# Side-chain replacements in a minibinder against an Amycolatopsis ATP-binding protein

The target was an ATP-binding protein from Amycolatopsis, possibly a single domain of it.

Target sequence: MGRTGTRHAYEFPSGSAPPLREVRAWLRDRLGGVGRGTVADTELLTTELVANAHEHADGVTELRVSLPSGRAVVRVEVDDRRPQLKPHRVVNRDPMSPHGRGLALVEAISTDWGVDTGAGIKTVWAEIPVL

Starting binder sequence: MRARARDLTEDDVDYLAQRAIVLLARRFAATGDPLSSAEDDHERARAAVRETAEESGIPEESPEGQRMMRRISDFFSDFVERYRARRRRRAQ

Co-folded model of the target and the binder:
């Protein structure tokens, strides 16, 4: 386990699809000190957030994962240079529909999540309980 | 670096299984109906992985394909338990 409160960042190349396989491997490497269930949920969450940011053109620029001191959570933050959109929360709840599915999973597995917008950057963040 | 015929790593296989699991987890979370049996969910996960493996060239009967199927079964059981536990906490 690394330092308490350690923060890790992954920068995405501009103009290309996010390399989600590499991101998942990176997460597993950085989160070796937490239980397997927490790592699995973090991978699911990150895949959703990154895919959502990528769907909206220009896409994701940075992913950050941290284990804040004194709190039993993994925090994930994803930056997007297109702040004009809120993350998809689908008004249409048709489970057979292919669009608008990203944030139901985030709500299901996180203890808290939100969107911060400023300076031309949108950050979608979420926290997952450790263990 | 010399170009080579593509070899599938254990990480490649796990990634494809994860992709299928994400699709099933989205459905599970969106419907709010986790009462389907774990076996039914595992069978649906296997079908999705099978389709993904065919696109990626992983033989289902290979050691990698079989390992992928087992991992999905185990993952889904654990995910359903965590999902249900989270829903109970939210309802409180």
């Amino acid at each position: 386990m690394g330092r308490t409160g350690t923060r890790h960042a992954y920068e995405f190349p501009s103009g290309s699809a996010p390399p989600l396989r590499e991101v998942r491997a990176w997460l597993r490497d950085r989160l070796g000190g937490v239980g397997r269930g927490t790592v699995a949920d973090t991978e699911l969450l990150t895949t959703e957030l990154v895919a959502n940011a990528h769907e909206h053109a220009d896409g994701v620029t940075e992913l950050r994962v941290s284990l804040p001191s004194g709190r039993a959570v993994v925090r994930v933050e994803v930056d997007d240079r297109r702040p004009q959109l809120k993350p998809h929360r689908v008004v249409n709840r048709d489970p057979m529909s292919p669009h608008g599915r990203g944030l139901a999973l985030v709500e299901a597995i996180s203890t808290d999540w939100g969107v911060d917008t400023g300076a031309g950057i949108k950050t979608v963040w979420a926290e997952i309980p450790v263990l | 670096m010399r170009a080579r015929a593509r070899d599938l790593t254990e990480d490649d296989v796990d990634y494809l299984a994860q992709r299928a699991i994400v699709l099933l987890a989205r459905r599970f979370a969106a419907t709010g109906d986790p009462l389907s049996s774990a076996e039914d969910d595992h069978e649906r996960a296997r079908a999705a992985v099978r389709e993904t493996a065919e696109e990626s060239g992983i033989p289902e009967e290979s050691p990698e394909g079989q390992r992928m199927m087992r991992r999905i079964s185990d993952f889904f059981s654990d995910f359903v338990e965590r999902y249900r536990a989270r829903r109970r906490r939210r309802a409180q």

All structures and binding effects described here were predicted by computation, and none was measured.

## 1. Ala48Ile

The first round replaced Ala48, a residue in the binder's second helix with no persistent target contact. The Ala48Ile mutant was predicted to preserve target binding, and the starting sequence remained the working design. Isoleucine also stayed clear of the target, so its extra hydrophobic surface probably had nothing to engage.

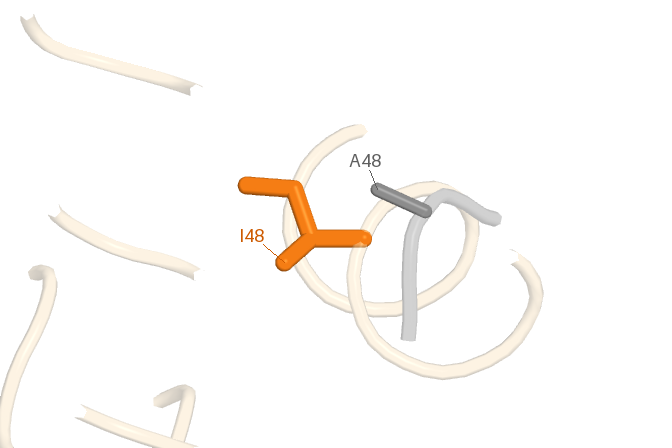
Ala48Ile, with the old binder overlaid on the new pose, the old side chain gray and the new one orange; target residues, blue in close-ups, are too distant to appear here. The close-ups each come from a single predicted structure, whose polar contacts are dashed; some don't hold up in repeat predictions, and the text doesn't count them.

## 2. Phe75Leu and Phe79Val

Both replacements shrank aromatic residues in the binder's third helix. Phe75 had rested against target Ala40 and Leu44, and Phe79 against Leu44, Leu105 and Ile109. The bottom line was little change in predicted binding, and the pair was not kept. The variant could not be placed reliably on the target, however, so this was weak evidence that smaller side chains were tolerated.

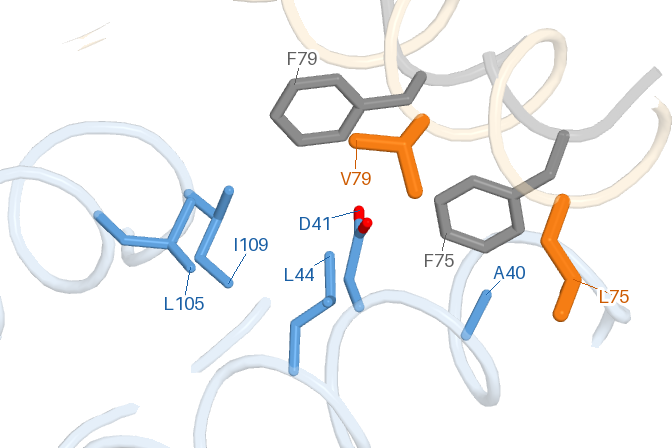
Phe75Leu and Phe79Val overlaid on the earlier pose, with target Ala40, Asp41, Leu44, Leu105 and Ile109.

## 3. Asp11Thr

Asp11, in the binder's first helix, had only grazed target Arg28. According to the structural model, Asp11Thr increased binding, and the variant became the working design. Thr11 lightly touched target Arg21. Elsewhere, binder Arg82 gained a hydrogen bond to the Gly37 backbone and Arg86 reached Pro129, while Phe79 lost Leu105. The benefit may have come from a small reseating of the binder, since threonine itself contributed little contact.

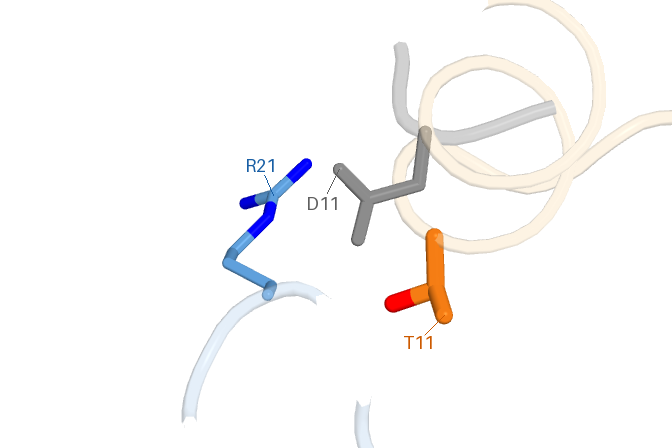
Asp11Thr beside target Arg21, with the old binder overlaid on the new pose.

## 4. Arg27Asp and Phe75Lys

Binder Arg27, in the first helix, had no stable partner, while Phe75 lay against target Leu44. The double mutant showed enhanced binding in the prediction and was carried forward. Asp27 brushed target Arg101, and Lys75 held no consistent contact. Binder Tyr15 picked up Arg21 and Phe79 regained Leu105, although the contacts gained by Arg82 and Arg86 in round 3 disappeared. Exchanging a positive charge for a negative one near Arg101 may have helped, but neither replacement was tested alone.

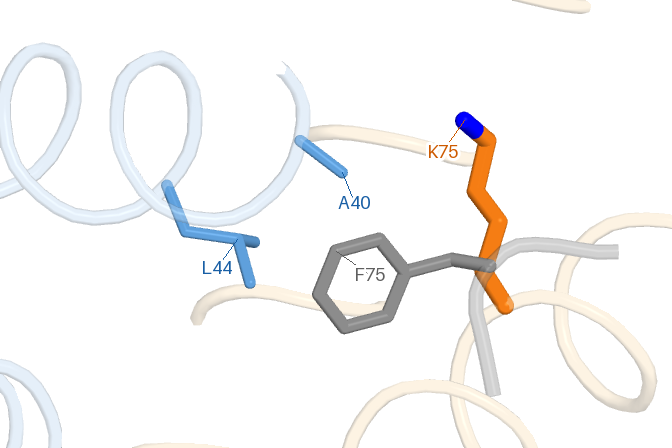
Phe75Lys with target Ala40 and Leu44.

## 5. Ala20Ile and Arg71Phe

Neither Ala20 in the binder's first helix nor Arg71 in its third had engaged the target. The bottom line on this pair was improved predicted binding, and both entered the working design. The new residues also made no lasting contact, but the pose shifted. Binder Asp14 formed a salt bridge and a backbone hydrogen bond with target Arg21, which Thr11 and Tyr15 released, and Tyr15 met Pro18. The effect was probably indirect, perhaps through the way the binder's helices fitted together.

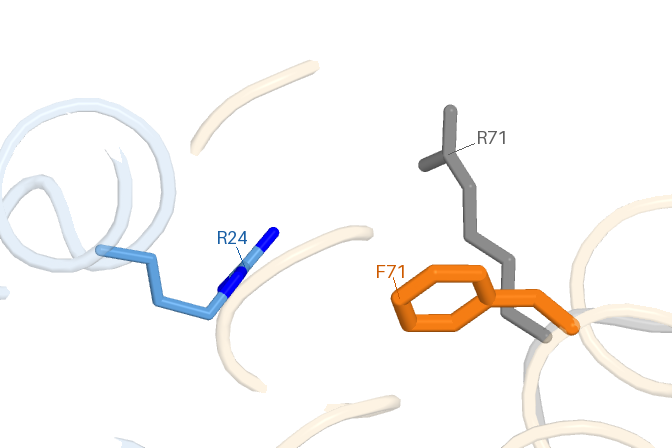
Arg71Phe near target Arg24, with the old binder overlaid on the new pose.

## 6. Met1Trp and Asp14Trp

Met1, at the binder's N-terminus, had no regular target contact. Asp14 formed salt bridges with target Arg21 and Arg24 and hydrogen-bonded to the Arg21 backbone. According to the model, the tryptophans greatly decreased binding, and they were discarded. No reliable pose emerged. Losing a compact carboxylate between the arginines was the likelier cause, although a contribution from Trp1 could not be excluded.

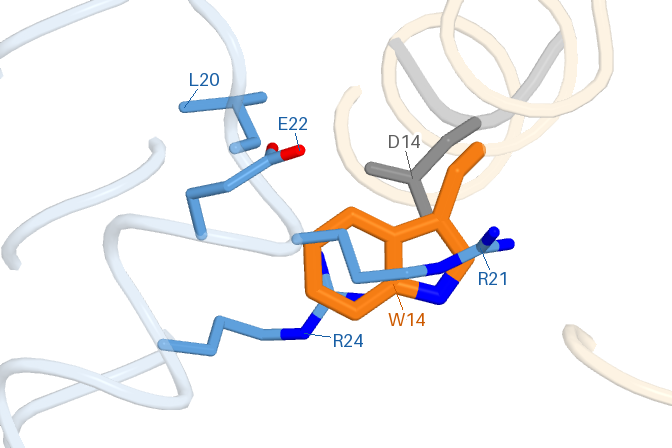
Asp14Trp overlaid on the earlier pose, with target Leu20, Arg21, Glu22 and Arg24.

## 7. Arg26Ile and Glu51Lys

Arg26, in the binder's first helix, lay along target Arg101, Gly102 and Leu105, whereas Glu51 in the second helix was away from the interface. Predicted binding of the mutant was diminished, and the working design was unchanged. The binder adopted a different pose, with Ile26 against target Ala108 and Lys51 still unengaged. Isoleucine may have favored a less suitable hydrophobic site, or the charge reversal may have acted indirectly.

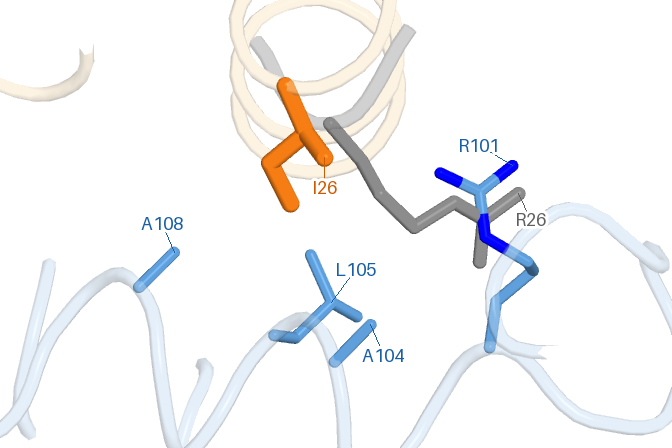
Arg26Ile with target Arg101, Ala104, Leu105 and Ala108, the old binder overlaid on the new pose.

## 8. Asp14Val and Glu51Met

This round again replaced binder Asp14, the partner of target Arg21 and Arg24, together with the noncontacting Glu51. The bottom line was much poorer predicted binding, and neither replacement was retained. In a shifted pose, Val14 only skimmed Arg24 and Met51 found no partner. Binder Tyr15 lost Pro18 and its hydrogen bond to Glu55, and Gln18 lost Leu20. Together with round 6, this suggested that Asp14 anchored the first helix through polar interactions that neither small nor large hydrophobic residues could supply.

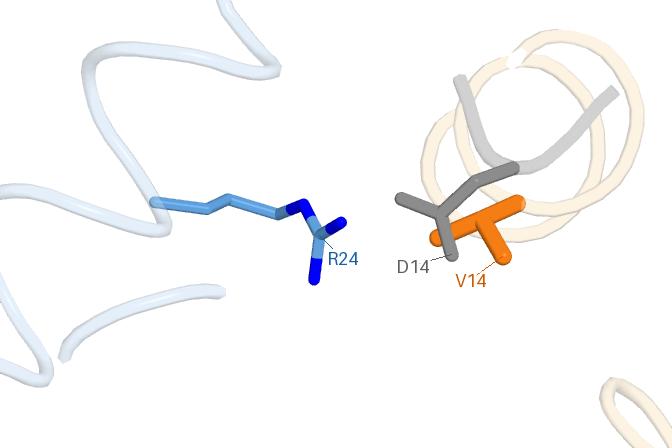
Asp14Val near target Arg24, with the old binder overlaid on the new pose.

## 9. Gln18Met and Arg26Thr

In the binder's first helix, Gln18 contacted target Leu20 and Arg24, and Arg26 contacted Arg101, Gly102 and Leu105. According to the structural model, the pair increased binding, and it was adopted. Met18 kept the glutamine's partners and added Thr47, while Thr26 retained only Arg101. Binder Thr11 also reached Pro19, Arg19 formed a salt bridge with Glu48, and Val22 met Leu105. Flexible, nonpolar methionine plausibly suited the surface around Leu20, and threonine removed a like charge beside Arg101, but their contributions were not separated.

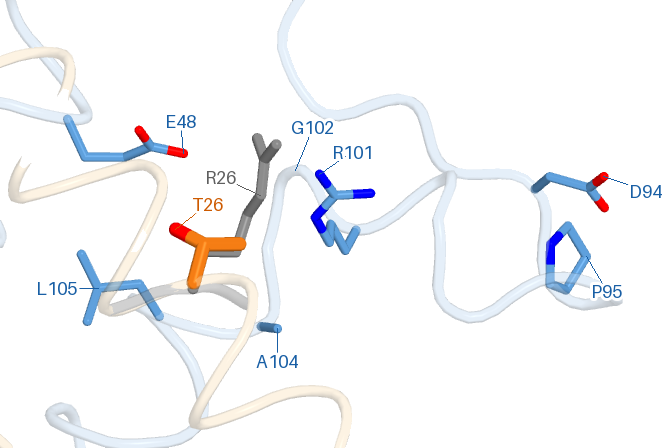
Arg26Thr with nearby target residues, including Glu48, Arg101, Gly102, Ala104 and Leu105.

## 10. Val22Ile and Ala25Phe

Both replacements enlarged residues in the binder's first helix. Val22 sat against target Thr47, Glu48 and Leu105, and Ala25 made marginal contact with Leu105. The mutant was predicted to bind far more weakly and was set aside. Ile22 kept Thr47 and Glu48 but lost Leu105, which Phe25 now contacted along with Ala108. Binder Arg82 also lost Ala40. The added bulk may have kept the helices from seating closely, despite the new hydrophobic contacts.

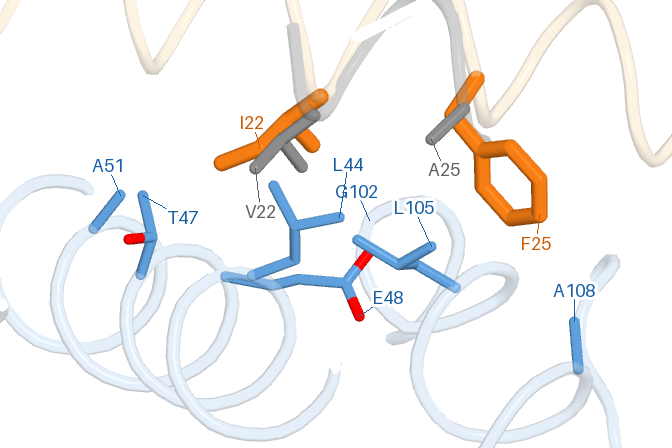
Val22Ile and Ala25Phe among target residues including Leu44, Thr47, Glu48, Leu105 and Ala108.

## 11. Leu23Ala and Tyr83Leu

Leu23 in the binder's first helix grazed target Arg101, and Tyr83 in the third rested on Ala108. The bottom line was essentially unaffected binding in the model, so the working design stood. Ala23 no longer reached the target, Leu83 only brushed Ala108, and binder Val22 lost Leu105. These contacts appeared to contribute little.

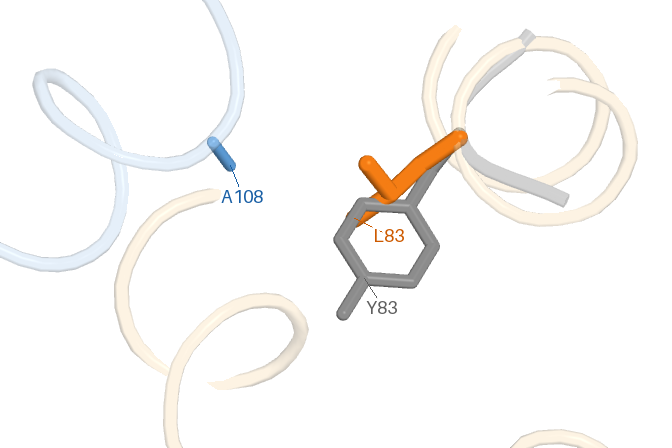
Tyr83Leu beside target Ala108.

## 12. Arg19Val

Arg19, in the binder's first helix, formed salt bridges with target Glu48 and Glu55 and lay against Ala51. According to the model, Arg19Val left binding about the same, and it was not adopted. Val19 touched Thr47 and Ala51 lightly, binder Val22 gained Leu44, and Thr26 moved from Arg101 to Ala104. The salt bridges seemed dispensable, perhaps because the cost of stripping water from the charges offset their attraction.

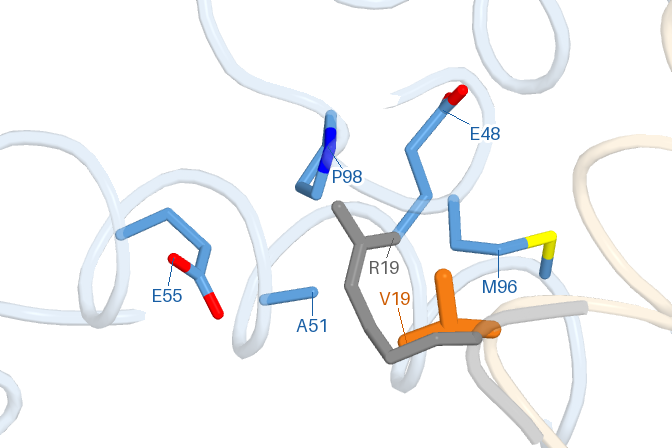
Arg19Val with target Glu48, Ala51, Glu55, Met96 and Pro98.

## 13. Arg19Lys and Val22Glu

Binder Arg19, which bridged target Glu48 and Glu55, was replaced along with Val22, which contacted Thr47, Glu48 and Leu105. Predicted binding of this mutant was sharply diminished, and it was rejected. Lys19 kept the Glu55 salt bridge, but Glu22 lost Thr47 and Leu105 and placed its negative charge beside Glu48. Because position 19 had tolerated valine, repulsion and lost nonpolar contact at position 22 were the more likely explanation.

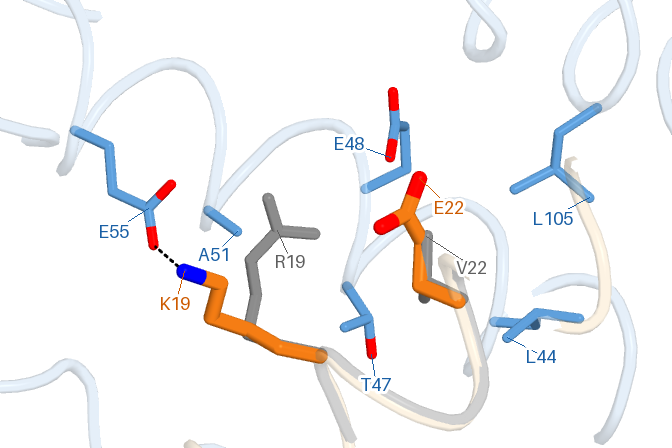
Arg19Lys and Val22Glu with target Leu44, Thr47, Glu48, Ala51, Glu55 and Leu105.

## 14. Ala30Gln

Ala30, near the end of the binder's first helix, made slight contact with target Ala104. The bottom line on Ala30Gln was no appreciable change in predicted binding, and alanine was kept. Glutamine touched Ala104 just as lightly, and contacts shifted modestly around binder Thr11, Arg19 and Thr26. This peripheral site apparently had room for an amide but offered it no hydrogen-bonding partner.

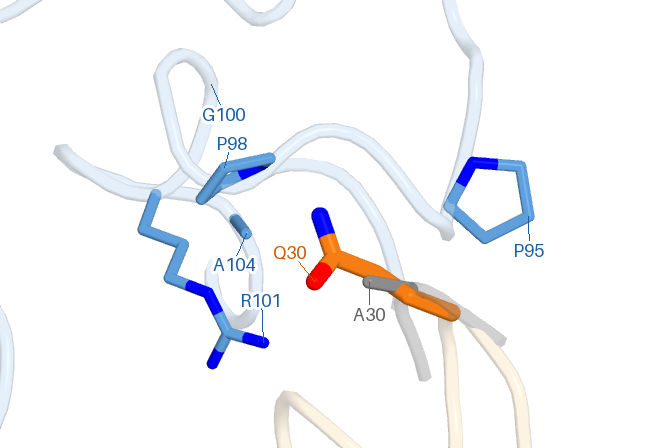
Ala30Gln with target Pro95, Pro98, Gly100, Arg101 and Ala104.

## 15. Leu23Phe and Asp27Asn

Binder Leu23 skimmed target Arg101, with which Asp27 by now formed a salt bridge. According to the structural model, the pair left binding largely unaffected, and it was not carried forward. Neither new residue held a target contact. Binder Glu10 gained a salt bridge with Arg21, while Arg19 lost Glu48 and Ala51 and Arg82 lost Ala40. The Asp27 salt bridge was therefore probably not essential, although the new one may have offset its loss.

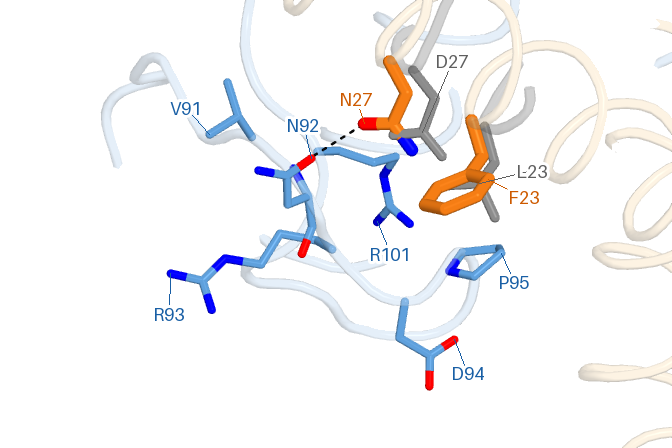
Leu23Phe and Asp27Asn near target Val91 to Pro95 and Arg101.

## 16. Arg19Thr

This round returned to binder Arg19 and its contacts with target Glu48, Ala51 and Glu55. The Arg19Thr mutant was expected to preserve binding, and the working design kept arginine. Like valine, threonine only grazed Thr47 and Ala51. Binder Asp14 also lost its salt bridge to Arg21. The result reinforced the inference that position 19 did not need a positive charge.

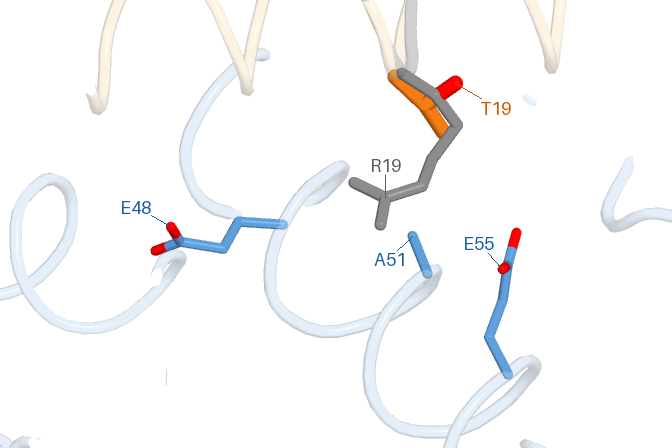
Arg19Thr with target Glu48, Ala51 and Glu55.

## 17. Thr26Ser

Binder Thr26 rested against target Arg101. The bottom line on Thr26Ser was similar predicted binding, and threonine stayed. Serine maintained the contact and added a hydrogen bond to the Arg101 backbone. That bond may have balanced the lost methyl group, leaving either small hydroxyl residue suitable.

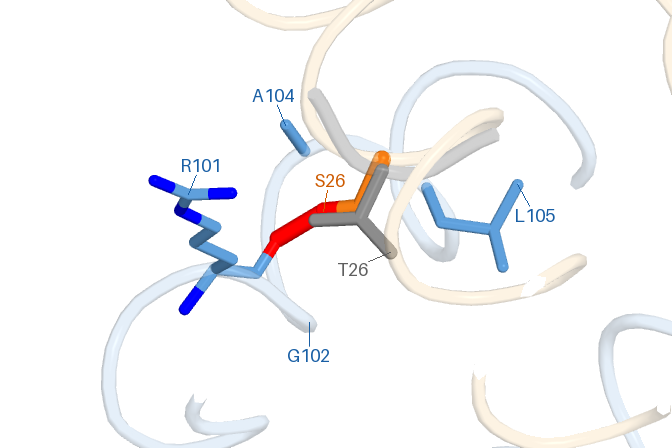
Thr26Ser with target Arg101, Gly102, Ala104 and Leu105.

## 18. Ala29Gly and Arg82Glu

Ala29 in the binder's first helix contacted target Ala104. Arg82 in the third lay against Gly37, Ala40 and Asp41, forming a salt bridge with the aspartate. According to the model, the replacements greatly decreased binding, and both were dropped. The binder's placement became uncertain. Glutamate would be expected to repel Asp41, and glycine can destabilize a helix, so either could have contributed.

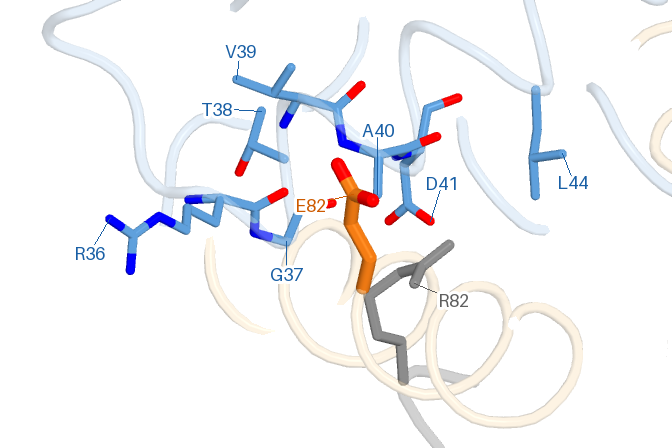
Arg82Glu overlaid on the earlier pose, with target Arg36 to Asp41 and Leu44.

## 19. Gly32Ile

Gly32, in the loop after the binder's first helix, had no persistent target contact. The Gly32Ile mutant showed enhanced predicted binding and became the working design. Ile32 also stayed off the target. Binder Glu10 gained a salt bridge with Arg21, Thr11 reached Ala17, and Thr26 moved from Arg101 to Ala104, while Tyr15 lost His54 and Arg19 lost Glu48. Similar shifts had accompanied neutral rounds, so the contacts did not explain the gain; a stiffer loop was one possibility.

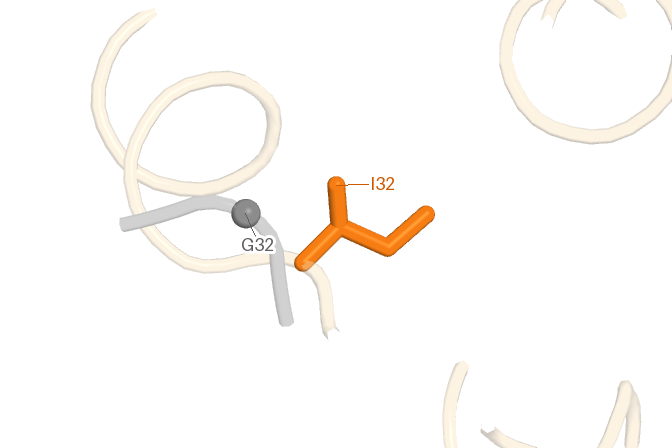
Gly32Ile, with no target residue near enough to be drawn.

## The final design and the target's preferences

The best design carried Asp11Thr, Gln18Met, Ala20Ile, Arg26Thr, Arg27Asp, Gly32Ile, Arg71Phe and Phe75Lys. It was predicted to bind far better than the starting binder, with a confidently modelled interface.

Final binder sequence: MRARARDLTETDVDYLAMRIIVLLATDFAATIDPLSSAEDDHERARAAVRETAEESGIPEESPEGQRMMRFISDKFSDFVERYRARRRRRAQ

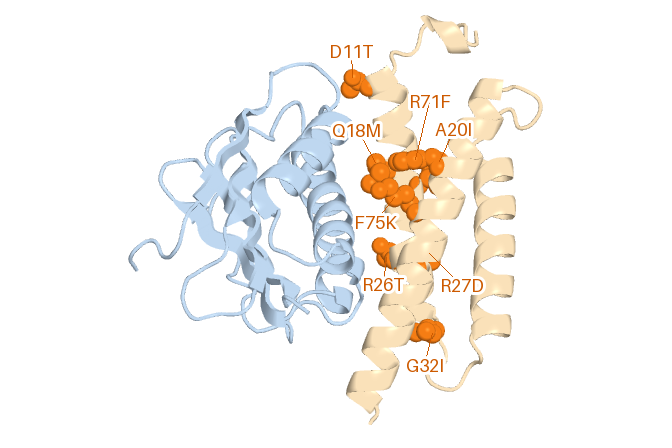
The final complex, with the target pale blue, the binder pale orange and side chains that differ from the start shown as orange spheres.

The predictions favored a binder whose first and third helices combined nonpolar contacts with matched charges. On the first helix, acidic Asp14 engaged target Arg21 and Arg24, supported by Glu10 at Arg21. Tyr15 covered Ala17, Pro18, Leu20 and Ala51, and Met18 laid a flexible nonpolar chain across Leu20, Arg24 and Thr47. Small residues were preferred where this helix approached target Leu105 and Ala104: valine at 22, alanine at 25, and threonine or serine at 26.

On the third helix, Phe79 covered the hydrophobic patch of target Leu44, Leu105 and Ile109, while basic Arg82 and Arg86 paired with Asp41. Lys75 had a mixed environment, bridging to Glu43 but lying near Arg24 and Arg28. Binder positions 19, 23, 30 and 83 were permissive, and some predicted gains came from residues that never touched the target.

The predictions argued against hydrophobic replacements for binder Asp14, added bulk at positions 22 and 25, and acidic side chains facing target Glu48 or Asp41. Each of these cautions came from paired replacements, so the responsibility of individual residues remained an inference.